# Side-chain substitutions in a minibinder against a DUF58 protein

The target is a DUF58 domain-containing protein from Actinomycetaceae.

Target sequence: MSRSAAGQRLALVRARLSLPTVRKAAGLFEGAHTSILTGKGHDFEDLAEYSPGDEVRDIDWKVSARAGRPIIRRFERDTDVFTQLVVDTGIEMQAAAPSGEIKSDLALVCAETLAYLGAQRGDRLGIVFGNSAGVERFPARHGLSHLDFILDRAEHALAGAEAPADVSAVIEFFLHTRRERSLVLLVTDQLWPGPADERLLRRIRERHELLVVRIADMPPTEKGVEAMAEISGNVFLPEYVRDDEVLRKEIEHRRREREEAASALLARYKVLNAPVASSADVLPVIVRLLRGQHREQ

Starting binder sequence: MSEEERLELAKFLLKKAKRELKKLKKEGIPGEVELGKYPLNGDIIFYLAVKVFDGKDLGKIDEAVERIFEKYNVKEVEIVFYIRFND

Backbone model:
């Protein structure tokens, strides 16, 4: 019958990816994993005795010879990097991006794109998402069924969002568990971090390889003013209209101040970040972020 | 694994998770867990939904449930769990 929305979205993401771009992103993604692993100094501690049901090709013949018994290599799982998605599901994500697309739809495409790249590597994929009403955490796991599940849950949370953003609460929830150093993609708009979040930003940056996608807001334009006038039947209220205009401008000014403060703070701590204004930006932005991560090694 | 086998595994894991959460409750860390099913892609995903009442308790509750999944070698394609905090 019909496929789920998550399965259809993954198929659409694959259809958009060109083969050369996928190869480039996969190579950069592999480089990001190397950076994470070398940052931890991992030892080979997951050697285990062979048991019925283990794959013969996993036997480490050098170690087995020394031990006098078949020993399997389990470092393949130890070399896997946790890829973690941290997604802002605040009601602000229901607004339009500059392309006219809904910001929450763009956030989902970003999450799906990185998740697909991680799935191609066989990585464990996890997600944390939420807003001021609550937060949900799905542990990192292997498998396409798990991926479909977490992305479908994220889609519903984004579509059903009723509460304001609380990105810092989502990140705090993410950090409350002890986890291996991970590649983390934070997907939010341009308003986080605020000045009060500086310590939190430092904590996540120290623990993980952080990439931030900043979904852009549609700028105010004459088209927006014309649409508003069209809705009102092109009727101008004297003082009422002026009071609304002043309030609107003050709100826009405060948003710009927050956006500038957030951008400055990310730059101060050299956190790789990039805006997304349309679905066409998503893969190029992810490539740019992964390329930047590679150079910082 | 058949749907029936997955459901029985999920019920088994639910019992184990409830036992661990009961231990944590005695330590002053409340948490709840329930079993659910989620239709997706023409299949059923069985899951344990774990509720945390205080964000600071997430780490201990997550570790307790994670240990159960590790102990019984549960693969993600069979049963999943997630943790939620409202408020």
């Amino acid at each position: 019958m019909s496929r789920s929305a998550a399965g259809q979205r993954l198929a659409l993401v694959r259809a958009r990816l060109s083969l050369p771009t996928v190869r480039k992103a996969a190579g950069l993604f592999e480089g990001a994993h190397t950076s994470i692993l070398t940052g931890k100094g991992h030892d080979f501690e997951d050697l285990a005795e062979y048991s019925p049901g283990d794959e013969v090709r996993d036997i480490d013949w050098k170690v087995s010879a020394r031990a006098g018994r078949p020993i399997i290599r389990r470092f393949e799982r130890d070399t896997d990097v946790f890829t973690q998605l941290v997604v802002d599901t605040g009601i602000e994500m229901q607004a339009a991006a500059p392309s006219g697309e809904i910001k929450s739809d763009l956030a989902l495409v970003c999450a799906e794109t990185l998740a697909y790249l991680g799935a191609q590597r066989g990585d464990r994929l996890g997600i944390v998402f939420g807003n001021s009403a609550g937060v949900e955490r799905f542990p990192a796991r292997h498998g396409l069924s798990h991926l479909d599940f977490i992305l479908d849950r994220a889609e519903h949370a984004l579509a059903g969002a009723e509460a304001p953003a609380d990105v810092s609460a989502v990140i705090e929830f993410f950090l409350h568990t002890r986890r291996e150093r991970s590649l983390v993609l934070l997907v939010t708009d341009q308003l986080w971090p605020g000045p009060a979040d500086e310590r939190l930003l430092r904590r996540i940056r120290e623990r993980h390889e952080l990439l931030v996608v900043r979904i852009a807001d549609m700028p105010p334009t004459e088209k927006g003013v014309e649409a508003m006038a069209e809705i009102s039947g092109n009727v101008f209220l004297p003082e009422y209209v002026r009071d609304d205009e002043v309030l609107r401008k003050e709100i826009e000014h405060r948003r710009r101040e927050r956006e500038e403060a957030a951008s400055a703070l990310l730059a101060r701590y050299k956190v790789l970040n990039a805006p997304v204004a349309s679905s066409a930006d998503v893969l190029p932005v992810i490539v740019r972020l992964l390329r930047g991560q590679h150079r910082e090694q | 694994m058949s749907e029936e086998e997955r459901l029985e595994l999920a019920k088994f894991l639910l019992k184990k998770a409830k036992r661990e959460l009961k231990k944590l409750k005695k330590e002053g860390i409340p948490g709840e867990v329930e079993l659910g099913k989620y239709p997706l892609n023409g299949d059923i995903i069985f899951y344990l939904a774990v509720k945390v009442f205080d964000g600071k308790d997430l780490g201990k509750i997550d570790e307790a449930v994670e240990r159960i999944f590790e102990k019984y070698n549960v693969k993600e394609v069979e049963i999943v769990f997630y943790i939620r905090f409202n408020d």

All structures and outcomes here are computed predictions, plausible but untested by experiment.

1. What does D87N do at the binder's last residue? It gives a predicted gain. The aspartate only grazes target A133, whereas the asparagine makes a backbone hydrogen bond with A133 and also bonds to the backbone of target S132. A neutral amide can donate hydrogen bonds as well as accept them, which probably suits this loop. This becomes the working design.

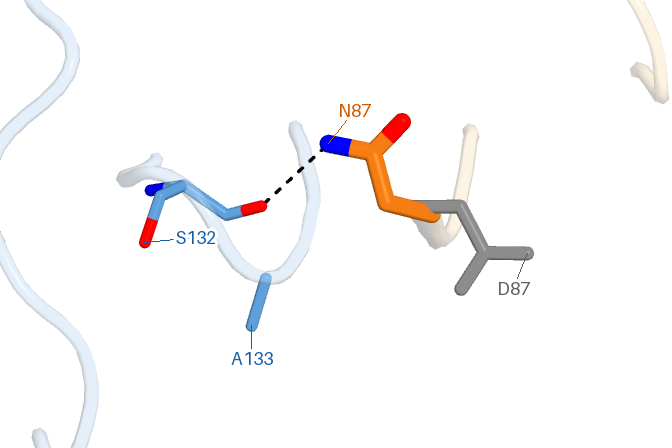
D87N beside target S132 and A133, with the old side chain in gray, the new one in orange and target residues in blue. Here and below, any dashes link polar atoms that lie close in one sampled model; the text counts only contacts that most of the models share.

2. Does shortening an acidic loop residue with E76D matter? Predicted binding is about the same. Neither side chain holds a steady contact with the target, and the charge is conserved, so there seems little to gain or lose. The working design keeps E76.

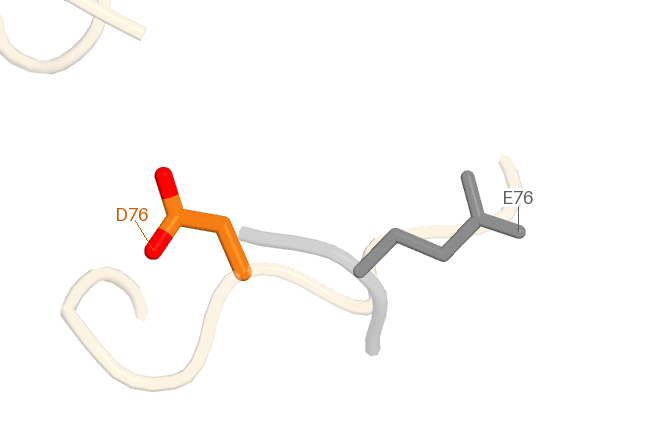
E76D, with the old binder overlaid on the new pose and no target residue near enough to show.

3. How does a long, positive side chain fare at the binder's end, with N87R? It performs comparably in silico. Arginine keeps the backbone bond to target A133, gives up the bond to S132 and forms a salt bridge with target D166. These changes may offset each other, and N87 stays.

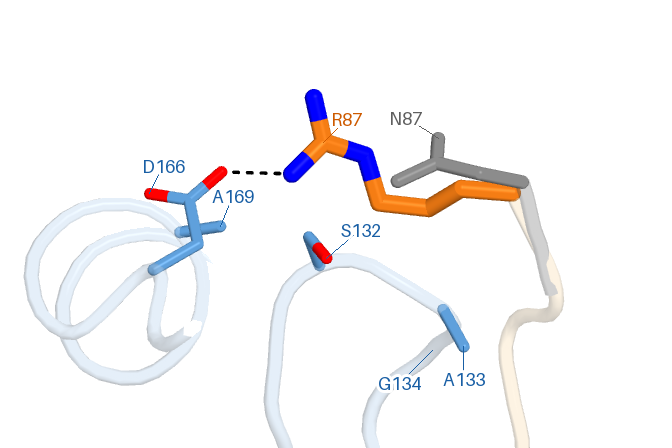
N87R among target S132, A133, G134, D166 and A169.

4. What happens with D62N in the binder's second helix and Y82M in its third strand? The design is a poorer predicted binder and is set aside. Neutralizing D62 trades salt bridges with target R137 and R179 for a hydrogen bond to R137. Methionine still lies against target E136 and F138 but loses tyrosine's packing and hydrogen bond with R153. Elsewhere, binder E66 pairs with target R137, and binder N41 loses its bond to target D148. Either substitution could be responsible.

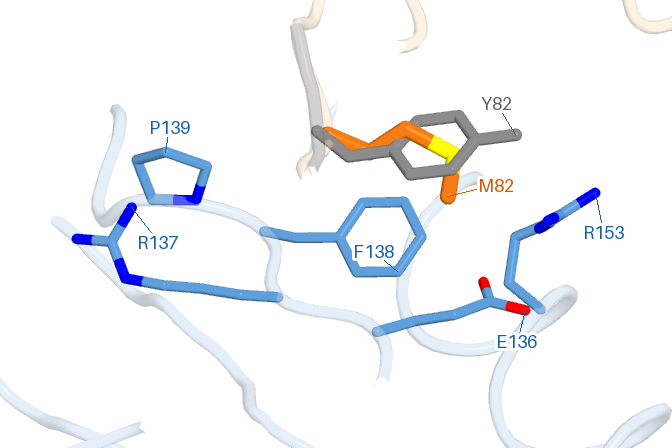
Y82M with target E136, R137, F138, P139 and R153.

5. What about L40N in the first strand, together with E76D? The result is a large predicted loss. Leucine rests against target D148, F149 and D152, while asparagine leaves them for a hydrogen bond to S145. Binder Y38 and N41 also lose contacts with this target helix, and D76 now touches target H142. Since E76D alone makes little difference, L40N is the likely cause, probably because it removes nonpolar packing beside target F149. Neither substitution is kept.

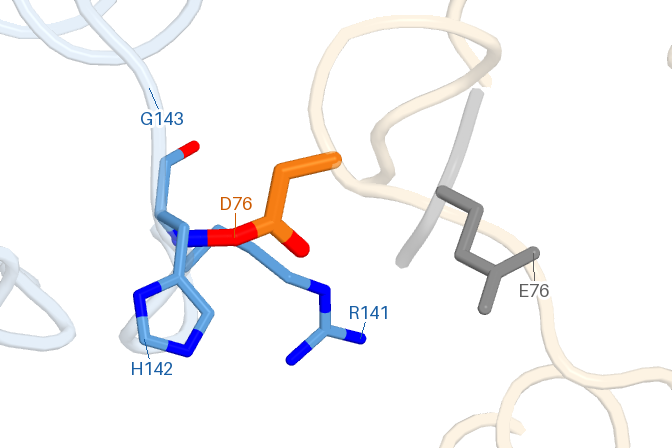
E76D near target R141, H142 and G143, with the old binder overlaid on the new pose.

6. What follows from G55V in the second helix and I79V in the third strand? Together they are predicted to strengthen binding greatly. Glycine scarcely reaches target H176, but valine supplies a nonpolar side chain that meets E172, F173 and H176. V79 settles against target P139, where isoleucine has no lasting contact. The binder shifts, bringing its V52, G59 and E66 to target F173, H176 and P139 respectively, while its V80 and Y82 give up some contacts. Fuller coverage around target F173 and P139 plausibly explains the gain, though the credit cannot be divided. Both substitutions enter the working design.

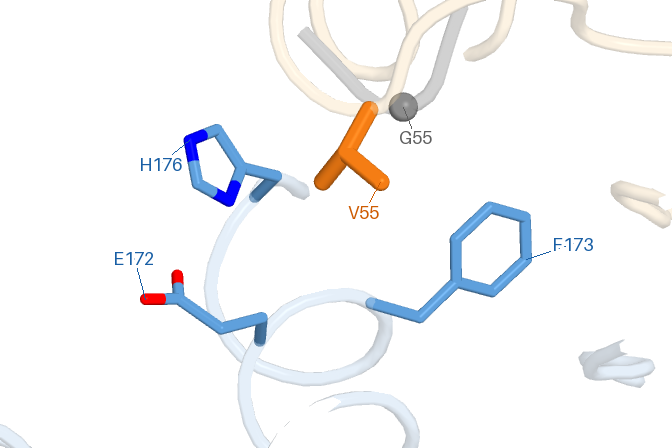
G55V beside target E172, F173 and H176.

7. How does the design respond to L40Y in the first strand and R84V in the third? It underperforms by a wide margin in silico and is dropped. Tyrosine hydrogen-bonds to target D148 and touches S145, but lacks leucine's contacts with F149 and D152. V84 meets target E136, whereas arginine only brushes A133 and G134. The binder moves, and its Y38, N41 and V52 lose contacts. As with L40N, position 40 has left target F149, which suggests that leucine's fit matters, although R84V may contribute.

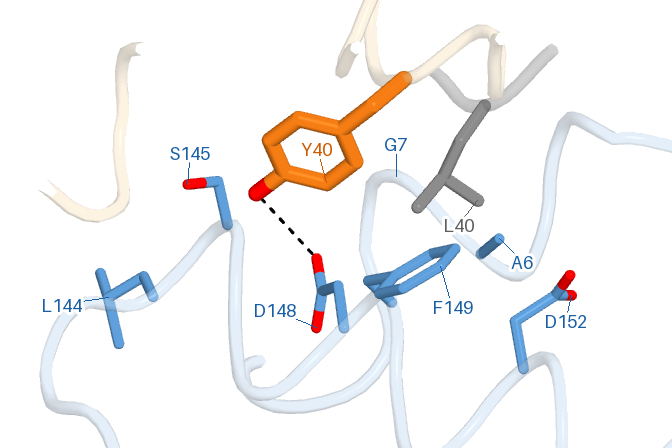
L40Y with nearby target residues, including S145, D148, F149 and D152.

8. Does an aromatic ring in the third strand, from I83Y, make a difference? There is no clear predicted change. The backbone bond to target V135 and the contact with F173 persist, while packing against V135 goes and binder V55 loses touch with target E172. A backbone bond can survive a change of side chain, which may explain the tolerance. I83 is retained.

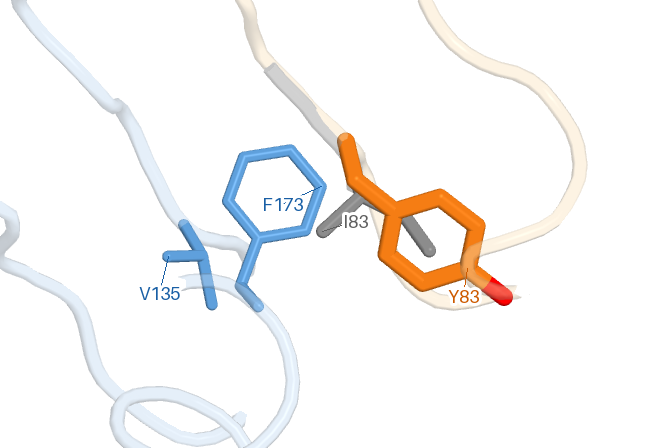
I83Y beside target V135 and F173.

9. What if Y38W in the first strand is combined with Y82I in the third? The pair is predicted to weaken binding. Tryptophan keeps the hydrogen bond to target D152 and the contacts with F149 and R153, but no longer packs against D152, and it touches H156 without bonding to it. Position 82 exchanges target E136 for F138. Losing the Y38 hydroxyl, which can both donate and accept hydrogen bonds, may matter, but Y82I could also be the cause. Both tyrosines stay.

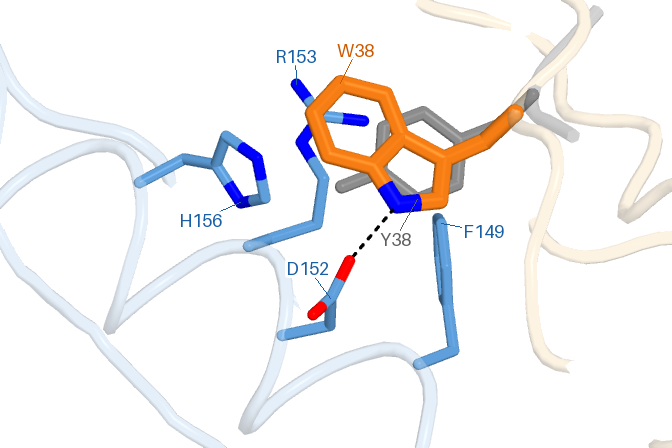
Y38W among target F149, D152, R153 and H156.

10. What comes of shrinking two third-strand residues with E78D and F81V? The design roughly matches the working design in silico. Aspartate keeps the hydrogen bond to target H146 and adds a salt bridge with R141. Valine preserves the backbone bond to target R137 but loses the ring's contacts with P139 and F173. New polar contacts may balance the reduced packing. Neither substitution is carried forward.

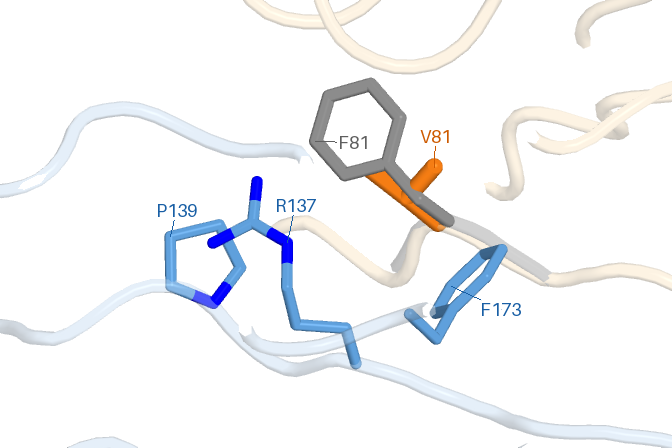
F81V with target R137, P139 and F173.

11. How do V55Y and D62Q, both in the second helix, affect things? Predicted binding holds level. Tyrosine still covers target F173 and H176, though not E172. Glutamine replaces the salt bridge to target R137 with a hydrogen bond and remains against T177. At least in this pairing, position 55 accepts a ring and position 62 can do without its charge. The working design is unchanged.

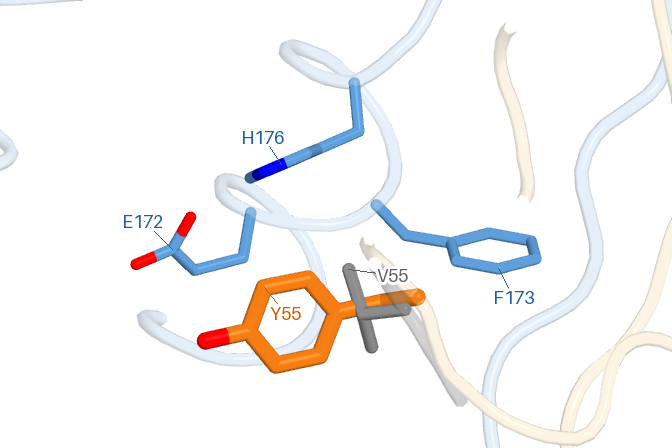
V55Y beside target E172, F173 and H176.

12. What does E78F do by swapping a third-strand acid for an aromatic ring? It brings neither a predicted gain nor a loss. The hydrogen bond to target H146 disappears, but phenylalanine still lies against H146 and F149 and also reaches S145. Added packing may compensate for the missing bond. E78 remains.

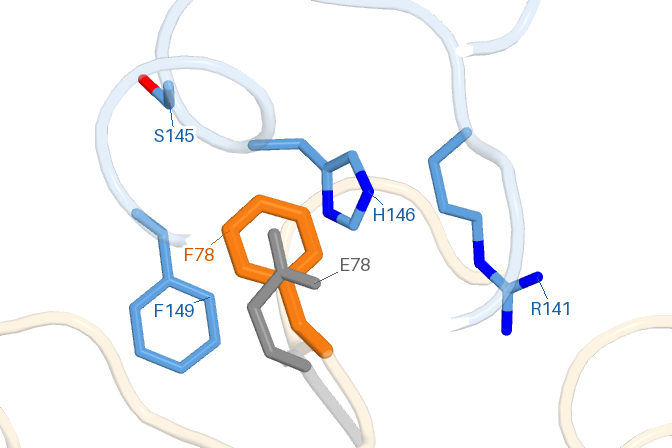
E78F near target R141, S145, H146 and F149.

13. Does reversing a charge in the first strand with K37E have an effect? The two designs are similar predicted binders. Although this position adjoins binder Y38, neither lysine nor glutamate engages the target consistently, which probably explains the indifference. K37 is kept.

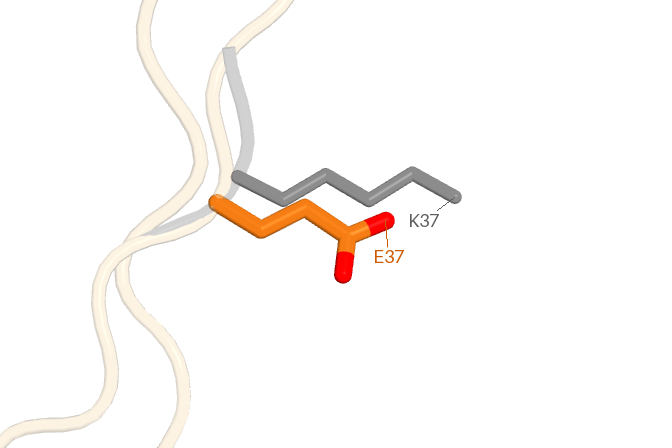
K37E, with no target residue close enough to show.

14. What about F69Y in the second helix with V79M in the third strand? Performance in silico is essentially unchanged. Either ring at position 69 only skims target R141, and methionine rests against target P139 as valine does. Nearby salt bridges rearrange, with binder E66 moving from target R141 to R137 and binder E78 taking up R141. The overall fit seems preserved, and neither substitution is adopted.

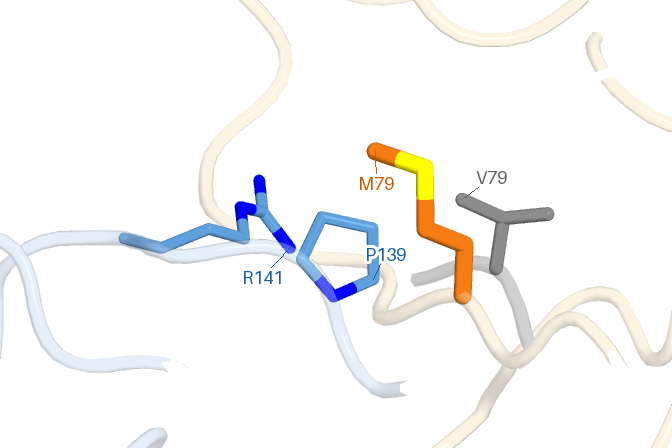
V79M beside target P139 and R141.

15. What happens when F81E in the third strand and F85Q in the final loop replace rings with polar groups? Binding is predicted to stay about the same. Glutamate loses packing with target P139 and F173 but forms a salt bridge with R137. Glutamine stays against target S132 and A133 while leaving G134, V135 and A169. Both positions keep their backbone bonds, to target R137 and A133 respectively, and these may matter more than the rings. The working design retains both phenylalanines.

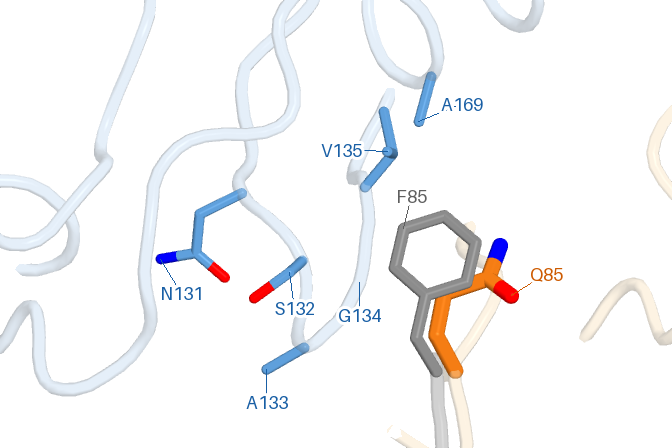
F85Q with target residues N131 to V135 and A169.

16. How does V55Q, a polar substitution in the second helix, turn out? It makes a poorer predicted binder. Glutamine touches target F173 but loses E172 and H176. The binder shifts, gaining some contacts elsewhere while its V52 leaves target F173 and its E66 leaves P139. Valine and tyrosine both cover target H176, whereas glycine and glutamine do not, so spanning F173 and H176 appears to be what counts. V55 stays.

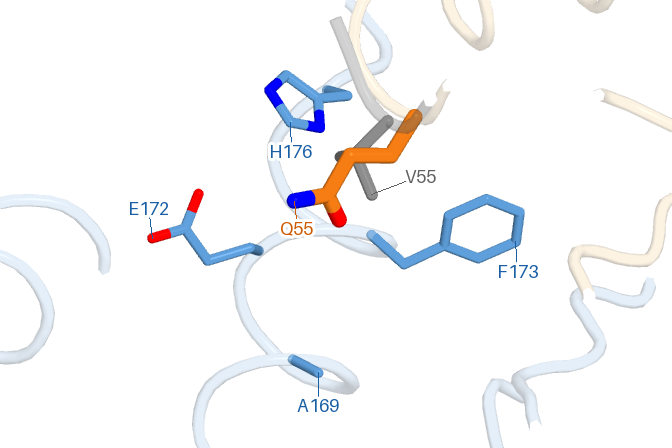
V55Q among target A169, E172, F173 and H176.

17. Does F85H, a smaller and more polar ring in the final loop, change the picture? It comes out about even in silico. Histidine packs less widely but keeps the backbone bond to target A133 and adds a hydrogen bond to the backbone of S132. As with glutamine here, holding the backbone in place seems sufficient. F85 is retained.

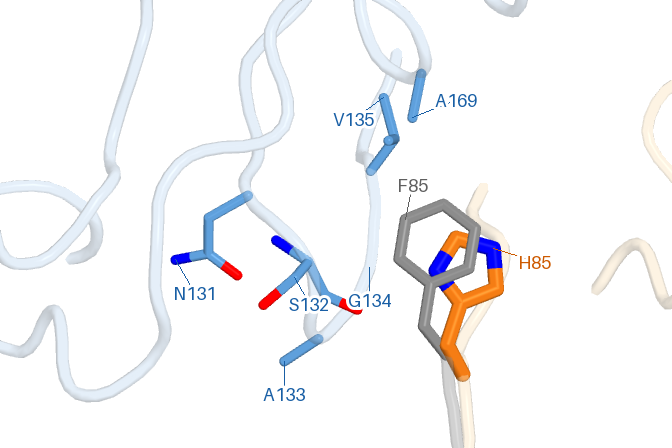
F85H with target residues N131 to V135 and A169.

The best design overall is design 6, which carries G55V, I79V and D87N. It is a far better predicted binder than the start, and its interface is modelled with confidence.

Final binder sequence: MSEEERLELAKFLLKKAKRELKKLKKEGIPGEVELGKYPLNGDIIFYLAVKVFDVKDLGKIDEAVERIFEKYNVKEVEVVFYIRFNN

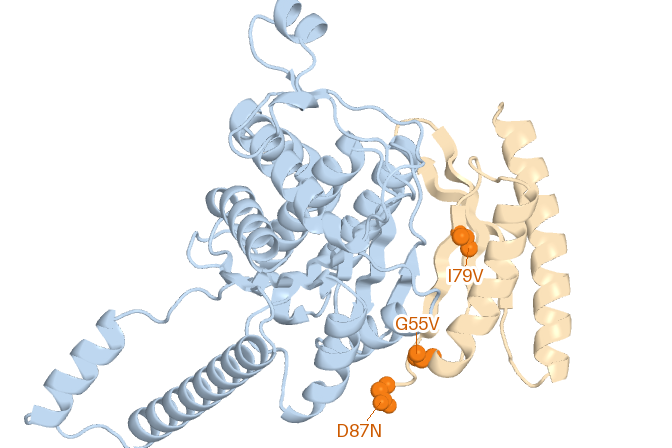
The final complex, with the target in pale blue, the binder in pale orange and side chains that differ from the start as orange spheres.

Against this target, the predictions favor a binder that pairs with an exposed strand and packs against the helices beside it. Binder positions 81, 83 and 85 make backbone hydrogen bonds with target R137, V135 and A133, and they tolerate varied side chains. At binder position 87, asparagine or arginine is preferred to aspartate.

Over target F173 and H176, the predictions favor a side chain with ample nonpolar surface at binder position 55, such as valine, supported by binder V52 and L58. Valine or methionine at binder position 79 meets target P139. Around target F149, the favored binder residues are L40 for packing and Y38 for hydrogen bonds to target D152 and H156. Binder D62 and E66 complement target R137 and R141, though the charge at 62 is not always needed.

The clearest things to avoid, by these predictions, are glutamine at binder position 55 and substitutions that take position 40 away from target F149. Leaving glycine at 55 or replacing binder Y38 or Y82 also looks unfavorable, although that evidence comes only from paired substitutions.